The target is the putative mRNA interferase YoeB: MEIEFHADALSDREYWMKSGNKIIQKKIGELIIAIGKDPFNGIGKPEPLKYQYTGLWSRRINKEHRLIYKVEENLIKIYSMKGHYY

The starting binder is a nanobody, numbered sequentially along its chain: EVQLVESGGGVVQPGGSLRLSCAASGFTFSNSYLYWYRQAAGIERELIASIGIRGSTYYVDSVKGRFTISRDNSENTMYLQMNSLRAEDTGLYYCATSNPQSIRGDTVWGQGTLVTVSS

Folding the sequences together gives this model.
């Protein structure tokens, strides 16, 4: 399963790297590994988003932040890793 | 129906500029993650730029500093401003997005617009 980071996610990754928040950085890494193994199950309470976000998935980084991604045929696209959409 | 229609391609001399447009319909454009790809003869499509819903941009090294991706959510249109064009920029340019109406999200492609850079 290949993983691709979209521009918003790359910006968020840079934000977290500069923040020095190693707990969040470690959690994001764990979530990405888990998504690559099984995009629909595992840590972070994976759930499909609805309405205007249909087709996207969410995993919990912490109370404030979610990791947002899309599952395609042989590709996982990471769209966001900062903020809270739903 | 989800549709993407590219325009703005043409023939230009090296060092010239072109502005490509990608008109979108059939989905909520402001919530979409958008891409420009190009395909030169004999090779697979390659990602060249992308733009997120928060406006962050990404460029591959070969176009960084020369190309600018942008979006206008009020017009449901994405743009690619191409400056300092080179012969290796010749190819068919596609805009793309993941199908926002599909849980599995197949990529939606336009038909492409041809850019030819030749002296």
């Amino acid at each position: 399963m290949e993983i691709e980071f979209h521009a918003d996610a790359l910006s968020d990754r840079e934000y977290w790297m500069k923040s020095g928040n190693k707990i969040i950085q470690k959690k994001i890494g764990e979530l990405i590994i888990a998504i690559g193994k099984d995009p629909f199950n595992g840590i972070g309470k994976p759930e499909p988003l609805k309405y205007q976000y249909t087709g996207l998935w969410s995993r919990r980084i912490n109370k404030e932040h979610r990791l947002i991604y899309k599952v395609e045929e042989n590709l996982i696209k990471i769209y966001s890793m900062k903020g809270h959409y739903y | 129906e989800v549709q993407l229609v590219e325009s703005g391609g043409g023939v230009v001399q090296p060092g010239g500029s072109l502005r490509l447009s990608c008109a979108a319909s059939g989905f909520t454009f402001s919530n979409s993650y958008l891409y420009w790809y190009r395909q030169a003869a004999g090779i697979e499509r390659e990602l060249i730029a992308s733009i997120g819903i928060r406006g962050s941009t990404y460029y591959v090294d070969s176009v960084k500093g020369r190309f600018t991706i942008s979006r206008d959510n009020s017009e449901n249109t994405m743009y690619l401003q191409m400056n300092s064009l080179r012969a290796e920029d010749t190819g068919l340019y596609y805009c793309a997005t993941s199908n926002p109406q599909s849980i599995r999200g197949d990529t939606v492609w336009g038909q492409g617009t041809l850019v030819t850079v030749s002296s």

All structures and binding outcomes here are computed predictions, not measurements.

The nanobody's Arg104, in CDR3, only grazes target Lys70, Val71, Glu72 and Glu73. With the starting design as the reference, what does mutating arginine 104 to tyrosine do?

Result: Predicted binding is greatly reduced, and the reference stays. No reliable binding pose emerges, a loss that the arginine's faint contacts do not explain.

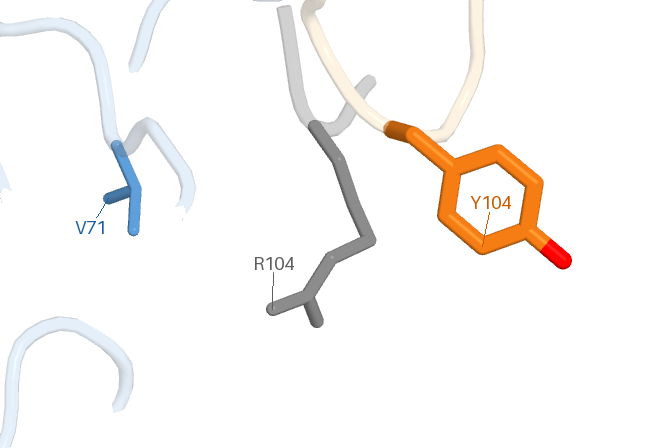
Arginine 104 to tyrosine is overlaid on the reference pose near Val71, with the old side chain gray, the new one orange and the target blue. In every panel, a dashed line is a polar contact in that particular model; the text goes by what most predictions agree on, which may be fewer bonds.

In CDR1, Tyr33 rests against target His6, Asp8 and Tyr79. How does tyrosine 33 to histidine fare?

Result: It ranks far lower and is dropped. The candidate cannot be placed with confidence; perhaps the smaller, more polar ring covers this surface poorly.

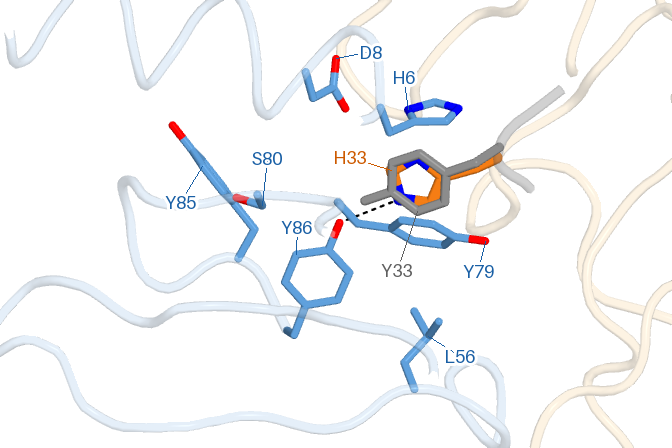
Tyrosine 33 to histidine is shown with target His6, Asp8 and Tyr79.

Ser98 in CDR3 lies against target Lys70 and hydrogen-bonds to target Glu72, Lys77 and Tyr79. What follows from serine 98 to isoleucine?

Result: This far better predicted binder becomes the reference. Ile98 gives up those hydrogen bonds and packs against target Leu56, Lys70 and Tyr79. Elsewhere, binder Asn31 gains a hydrogen bond to target Tyr53, and binder Tyr33 and Pro100 reach target Leu56 and Gln52 respectively, though some contacts with target Lys70, Lys77 and Tyr85 lapse. Burying nonpolar surface probably outweighs the lost bonds in this setting.

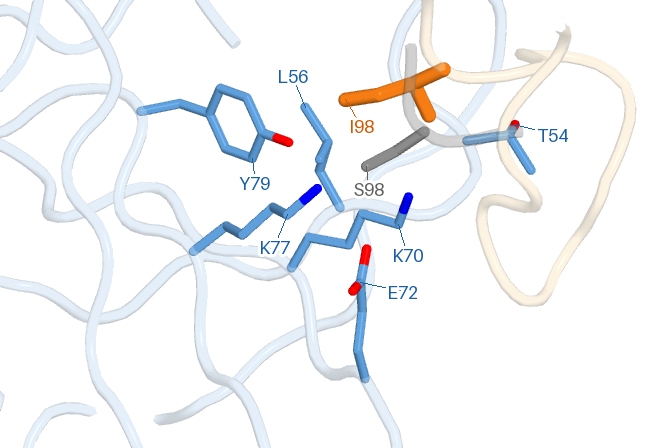
Serine 98 to isoleucine is shown with target Leu56, Lys70 and Tyr79.

Pro100 in CDR3 now leans on target Gln52. What is the effect of proline 100 to alanine?

Result: The candidate ranks far below the reference and is discarded. It has no dependable pose, possibly because proline's rigid ring is needed to shape the loop.

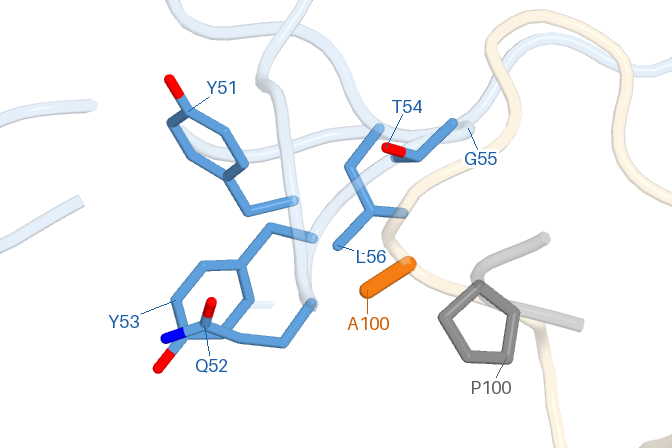
Proline 100 to alanine is overlaid on the reference pose near target Gln52 and Tyr53.

Asp106, also in CDR3, just brushes target Lys70. How does aspartate 106 to tyrosine compare?

Result: Predicted binding is sharply reduced, so aspartate stays. No clear complex forms in the model. The lost negative charge may have attracted the target lysine even without close contact.

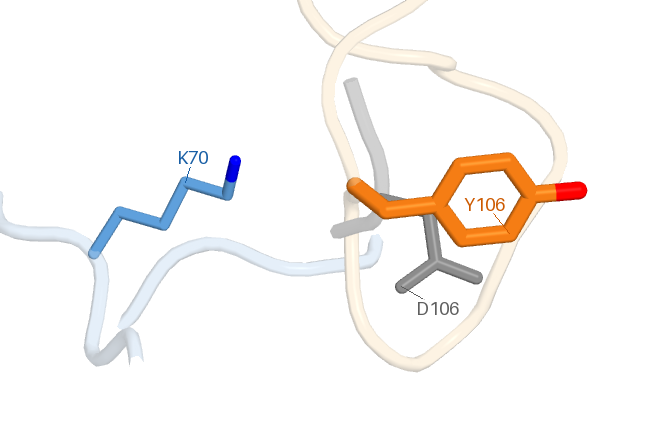
Aspartate 106 to tyrosine is shown beside target Lys70.

Binder Tyr33 now contacts target His6, Asp8, Leu56 and Tyr79 and hydrogen-bonds to target Tyr86. Thr57 in CDR2 grazes target Ala7, and Ser102 in CDR3 grazes target Thr54 and Gly55. What happens with tyrosine 33 to threonine, threonine 57 to leucine and serine 102 to glutamine together?

Result: They make a much poorer predicted binder, and none is kept. The pose is uncertain. Losing the aromatic ring is a likely cause, though no mutation is isolated.

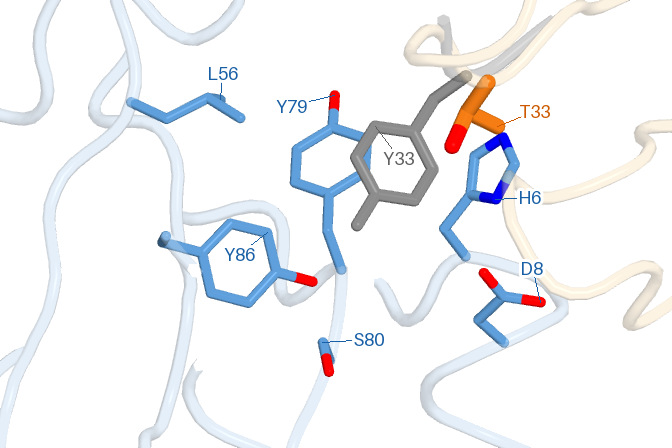
Tyrosine 33 to threonine is overlaid on the reference pose near target His6, Asp8 and Tyr79.

Asn31 in CDR1 sits against target Gln52 and Tyr53, hydrogen-bonding to the latter, while binder Tyr33 and Thr57 have the contacts just described. What about asparagine 31 to tryptophan, tyrosine 33 to arginine and threonine 57 to leucine?

Result: The combination ranks far lower and is set aside. No convincing pose remains. Flexible, charged arginine may substitute badly for a ring, but the other mutations could also contribute.

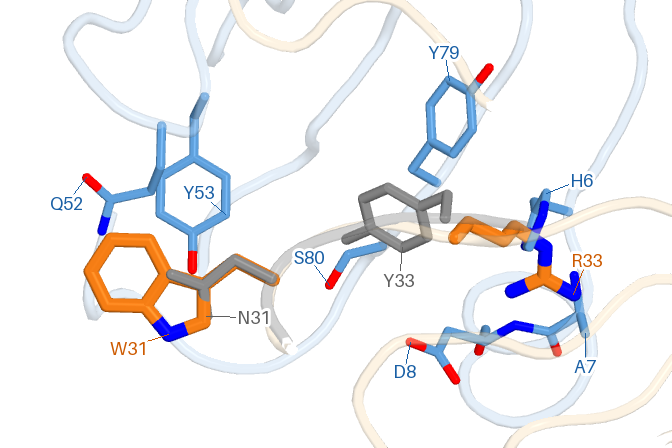
Tyrosine 33 to arginine and asparagine 31 to tryptophan are overlaid on the reference pose near target Asp8, Gln52 and Tyr53.

What does tyrosine 33 to valine do alone, replacing the ring that meets target His6, Asp8, Leu56, Tyr79 and Tyr86?

Result: Predicted binding is much reduced, and the reference holds. The candidate finds no settled placement, suggesting that a short hydrophobic side chain cannot span this patch.

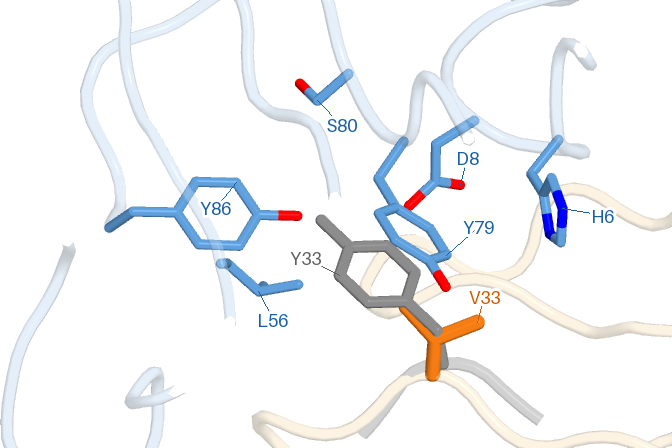
Tyrosine 33 to valine is shown with target His6, Leu56 and Tyr79.

The backbone of Leu34 in CDR1 hydrogen-bonds to target His6. Ser56 in CDR2 lies against target Ala7 and Asp8, bonding to the aspartate through backbone and side chain, and binder Arg104 skims target Gly55, Lys70 and Val71. How do leucine 34 to threonine, serine 56 to tyrosine and arginine 104 to tyrosine fare?

Result: The candidate ranks far lower and is dropped, with no reliable pose. The mutation at 104 is already damaging alone in the starting design, so the other two cannot be judged.

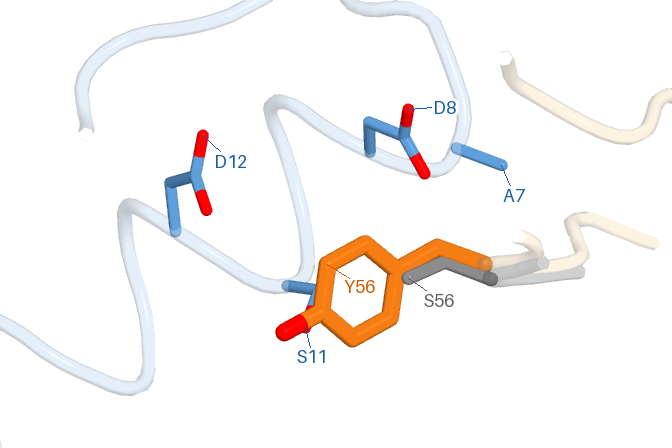
Serine 56 to tyrosine is overlaid on the reference pose near target Ala7 and Asp8.

Gly52 in CDR2 lightly touches target His6, Ala7 and Asp8. In CDR3, Ile103 grazes target Thr54 and Gly55, and Gly105 bonds through its backbone to target Lys70. What comes of glycine 52 to glutamine, isoleucine 103 to threonine and glycine 105 to threonine?

Result: This is a far poorer predicted binder, and the reference stands. Its pose is unresolved. Replacing either glycine might crowd the interface or strain a loop.

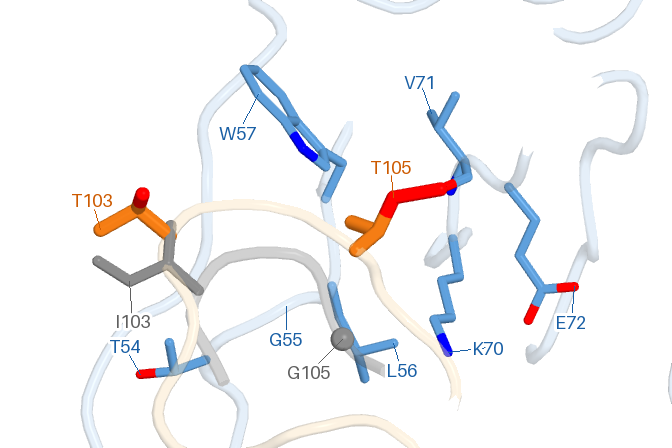
Glycine 105 to threonine and isoleucine 103 to threonine are shown with target Thr54, Gly55 and Lys70.

Ser32 in CDR1 and Gln101 in CDR3 make no lasting contact with YoeB, and binder Ile103 only skims it. Where does a candidate with serine 32 to tyrosine, glutamine 101 to serine and isoleucine 103 to arginine rank?

Result: It ranks far lower, and all three are discarded. No trustworthy pose is found, and the old contacts do not explain why.

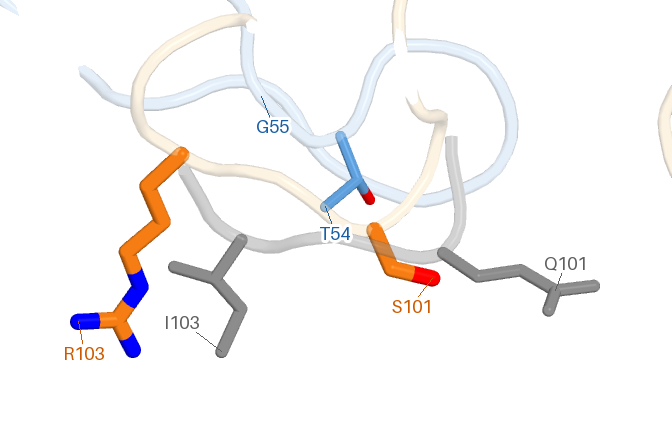
Isoleucine 103 to arginine and glutamine 101 to serine are overlaid on the reference pose near target Thr54 and Gly55.

Binder Gly52 lies just within reach of target His6, Ala7 and Asp8. What does glycine 52 to tyrosine do by itself?

Result: Predicted binding is heavily reduced, so glycine stays. The complex is poorly defined, probably because a bulky ring has no room where CDR2 approaches target Asp8.

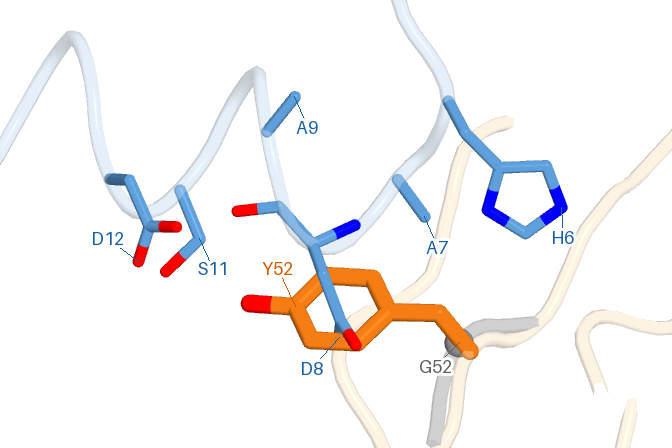
Glycine 52 to tyrosine is overlaid on the reference pose near target His6, Ala7 and Asp8.

Binder Tyr33 still covers target His6, Asp8, Leu56 and Tyr79 and bonds to target Tyr86. How does tyrosine 33 to tryptophan compare?

Result: Predicted binding is greatly improved, making this the reference. Trp33 loses the bond to target Tyr86 but keeps the packing and extends it to target Tyr53 and Tyr85. It also hydrogen-bonds to target Asp8 and the backbone of target Tyr79. Binder Arg54 gains a bond to target Tyr85, while binder Asn31, Ser56 and Ile98 give up some contact. The larger indole ring appears to fill this tyrosine-lined patch better while still offering a hydrogen-bond donor.

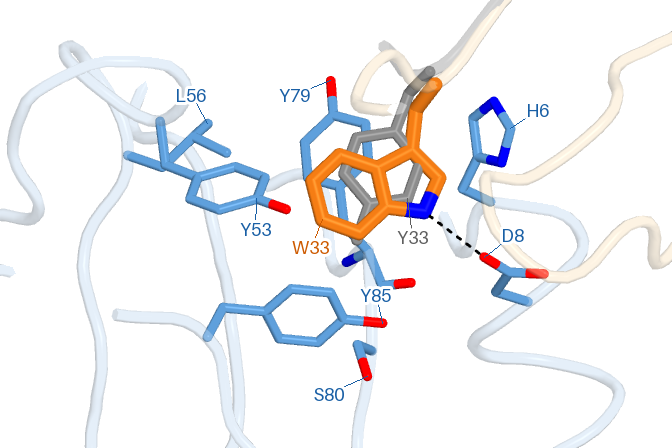
Tyrosine 33 to tryptophan is shown with target His6, Asp8, Tyr53, Tyr79 and Tyr85.

Tyr35 in CDR1 meets target His6 and Tyr79, hydrogen-bonding to the latter. Binder Ser56 touches target Ala7 and bonds to target Asp8 and Ser11, and binder Ile98 rests on target Leu56 and Tyr79. What follows from tyrosine 35 to threonine, serine 56 to methionine and isoleucine 98 to tyrosine?

Result: The candidate ranks far lower and is not kept. Without a credible pose, lost packing at 35, lost hydrogen bonds at 56 and crowding at 98 all remain possible causes.

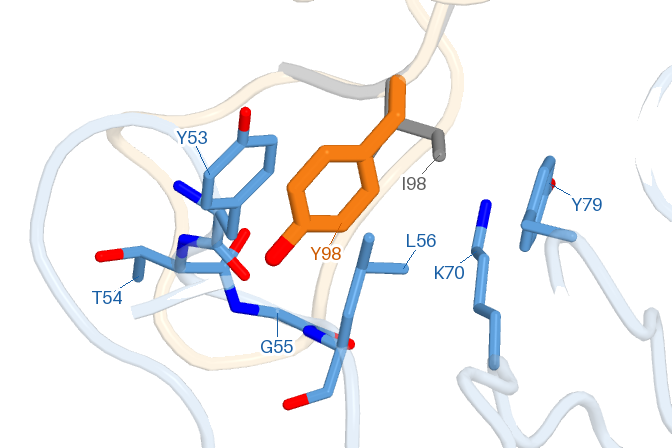
Isoleucine 98 to tyrosine is overlaid on the reference pose near target Leu56, Lys70 and Tyr79.

Phe29 in CDR1 and Gln101 in CDR3 have no regular target partner, while binder Ile98 contacts target Leu56 and Tyr79. What about phenylalanine 29 to isoleucine, isoleucine 98 to serine and glutamine 101 to arginine?

Result: The candidate ranks higher, and all three mutations pass into the reference. The restored Ser98 lies against target Lys70; binder Ile29 and Arg101 make no persistent contact. Binder Tyr35 leaves target Tyr79 and hydrogen-bonds to target Glu4, binder Asn31 regains its bond to target Tyr53, and binder Ile53 again meets target Tyr85. The loops may settle differently around Trp33, making isoleucine at 98 dispensable, but no single mutation can take the credit.

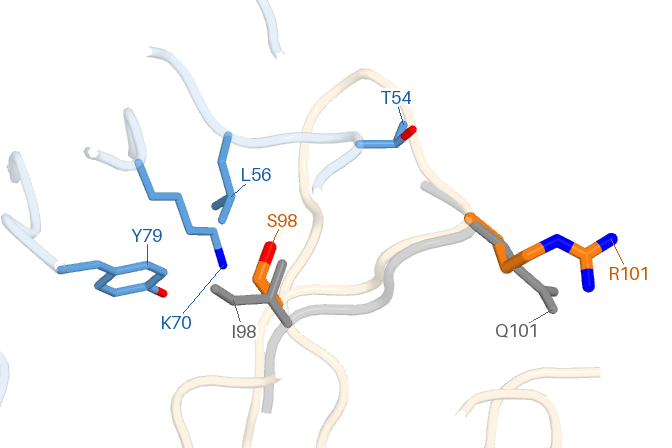
Isoleucine 98 to serine and glutamine 101 to arginine are shown with target Leu56, Lys70 and Tyr79.

Arg54 in CDR2 forms a salt bridge with target Asp12, hydrogen-bonds to target Ser80 and Tyr85, and holds target Asp8 through packing and a backbone bond. In CDR3, Asn99 grazes target Thr54, and Ile103 grazes target Thr54 and Gly55. How do arginine 54 to phenylalanine, asparagine 99 to serine and isoleucine 103 to leucine fare?

Result: Predicted binding is greatly reduced, and the reference stays. No firm pose emerges. Removing a positive charge beside the target's aspartates is a plausible cause, although it is not tested alone.

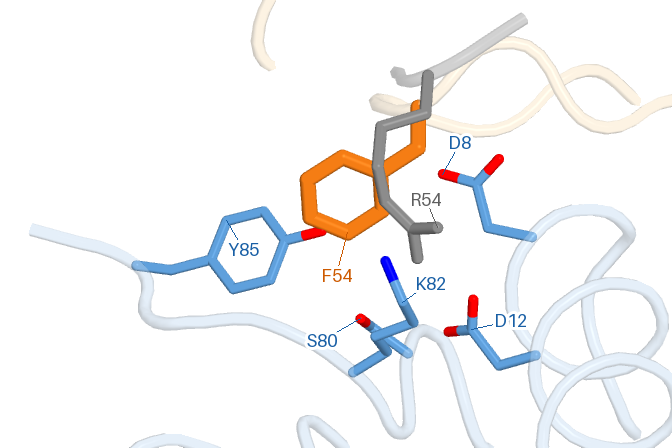
Arginine 54 to phenylalanine is overlaid on the reference pose near target Asp8, Asp12 and Tyr85.

In CDR2, Ile53 touches target Tyr85 and bonds through its backbone to target Asp8, while Tyr58 covers target Ala7 and Leu10. Binder Ser98 meets target Lys70. What happens with isoleucine 53 to aspartate, tyrosine 58 to alanine and serine 98 to glycine?

Result: This much poorer predicted binder is discarded, its placement uncertain. The new aspartate may repel target Asp8, and the smaller residues at 58 and 98 may forfeit packing.

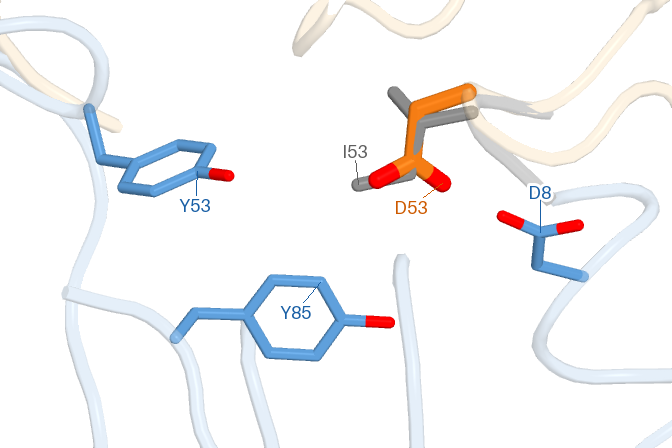
Isoleucine 53 to aspartate is overlaid on the reference pose near target Asp8 and Tyr85.

Binder Trp33 spans target His6, Asp8, Tyr53, Leu56, Tyr79 and Tyr85, with hydrogen bonds to that aspartate and the Tyr79 backbone. What does tryptophan 33 to tyrosine do?

Result: It ranks far lower, so tryptophan stays. Tyr33 recovers the bond to target Tyr86 but lacks tryptophan's hydrogen bonds and its reach to target Tyr53 and Tyr85. Binder Asn31, Tyr35 and Ile53 also lose their recently gained contacts, suggesting that the larger ring helps seat its neighbours.

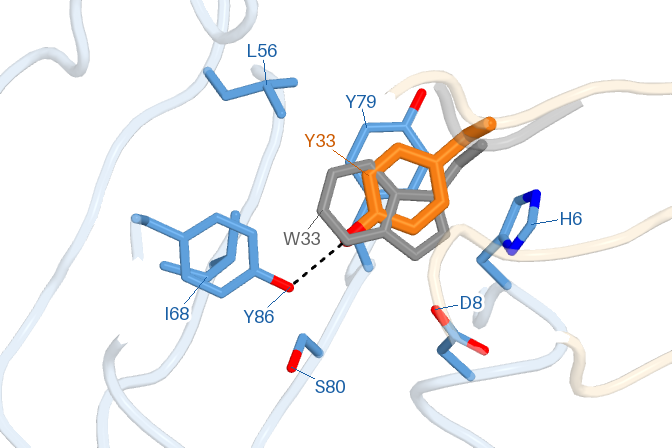
Tryptophan 33 to tyrosine is shown with target His6, Asp8, Tyr79 and Tyr86.

The backbone of binder Gly105 hydrogen-bonds to target Lys70. What is the effect of glycine 105 to tryptophan?

Result: Predicted binding is sharply reduced, and glycine is retained. No dependable pose is obtained; the bulky residue may distort CDR3 where it meets the lysine.

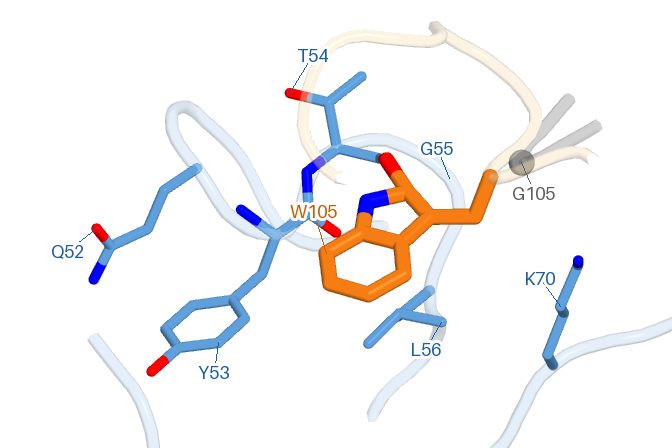
Glycine 105 to tryptophan is shown with target Thr54, Gly55 and Lys70.

The best design overall carries phenylalanine 29 to isoleucine, tyrosine 33 to tryptophan and glutamine 101 to arginine. It ranks far higher than the start and has a confidently modelled interface: EVQLVESGGGVVQPGGSLRLSCAASGFTISNSWLYWYRQAAGIERELIASIGIRGSTYYVDSVKGRFTISRDNSENTMYLQMNSLRAEDTGLYYCATSNPRSIRGDTVWGQGTLVTVSS

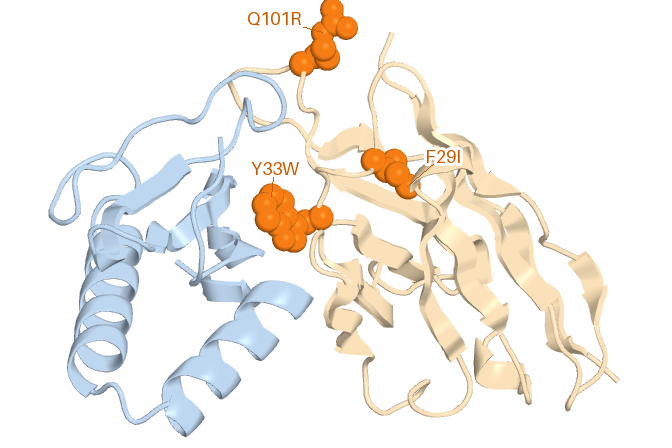
The final complex shows YoeB in pale blue and the nanobody in pale orange, with side chains that differ from the start as orange spheres.

Against YoeB, the predictions favor a large aromatic side chain at binder position 33, with tryptophan reaching from target His6 and Asp8 to target Tyr53, Tyr79 and Tyr85. Nearby, the binder's polar Asn31 bonds to target Tyr53, and its aromatic Tyr35 engages target Glu4, His6 and Lys77.

In CDR2, the favored design keeps a tiny Gly52, a nonpolar Ile53, a positive Arg54 facing target Asp12, a small polar Ser56 at target Asp8, and the ring of Tyr58 over target Ala7 and Leu10. Except at 52, that evidence comes from contacts and combined mutations. In CDR3, position 98 depends on context: isoleucine helps alongside Tyr33, yet the best design has serine.

The predictions disfavor smaller residues at 33, bulky rings in place of Gly52 or Gly105, alanine for Pro100, and tyrosine for Arg104 or Asp106. Even binder residues that scarcely touch YoeB can matter greatly to predicted binding.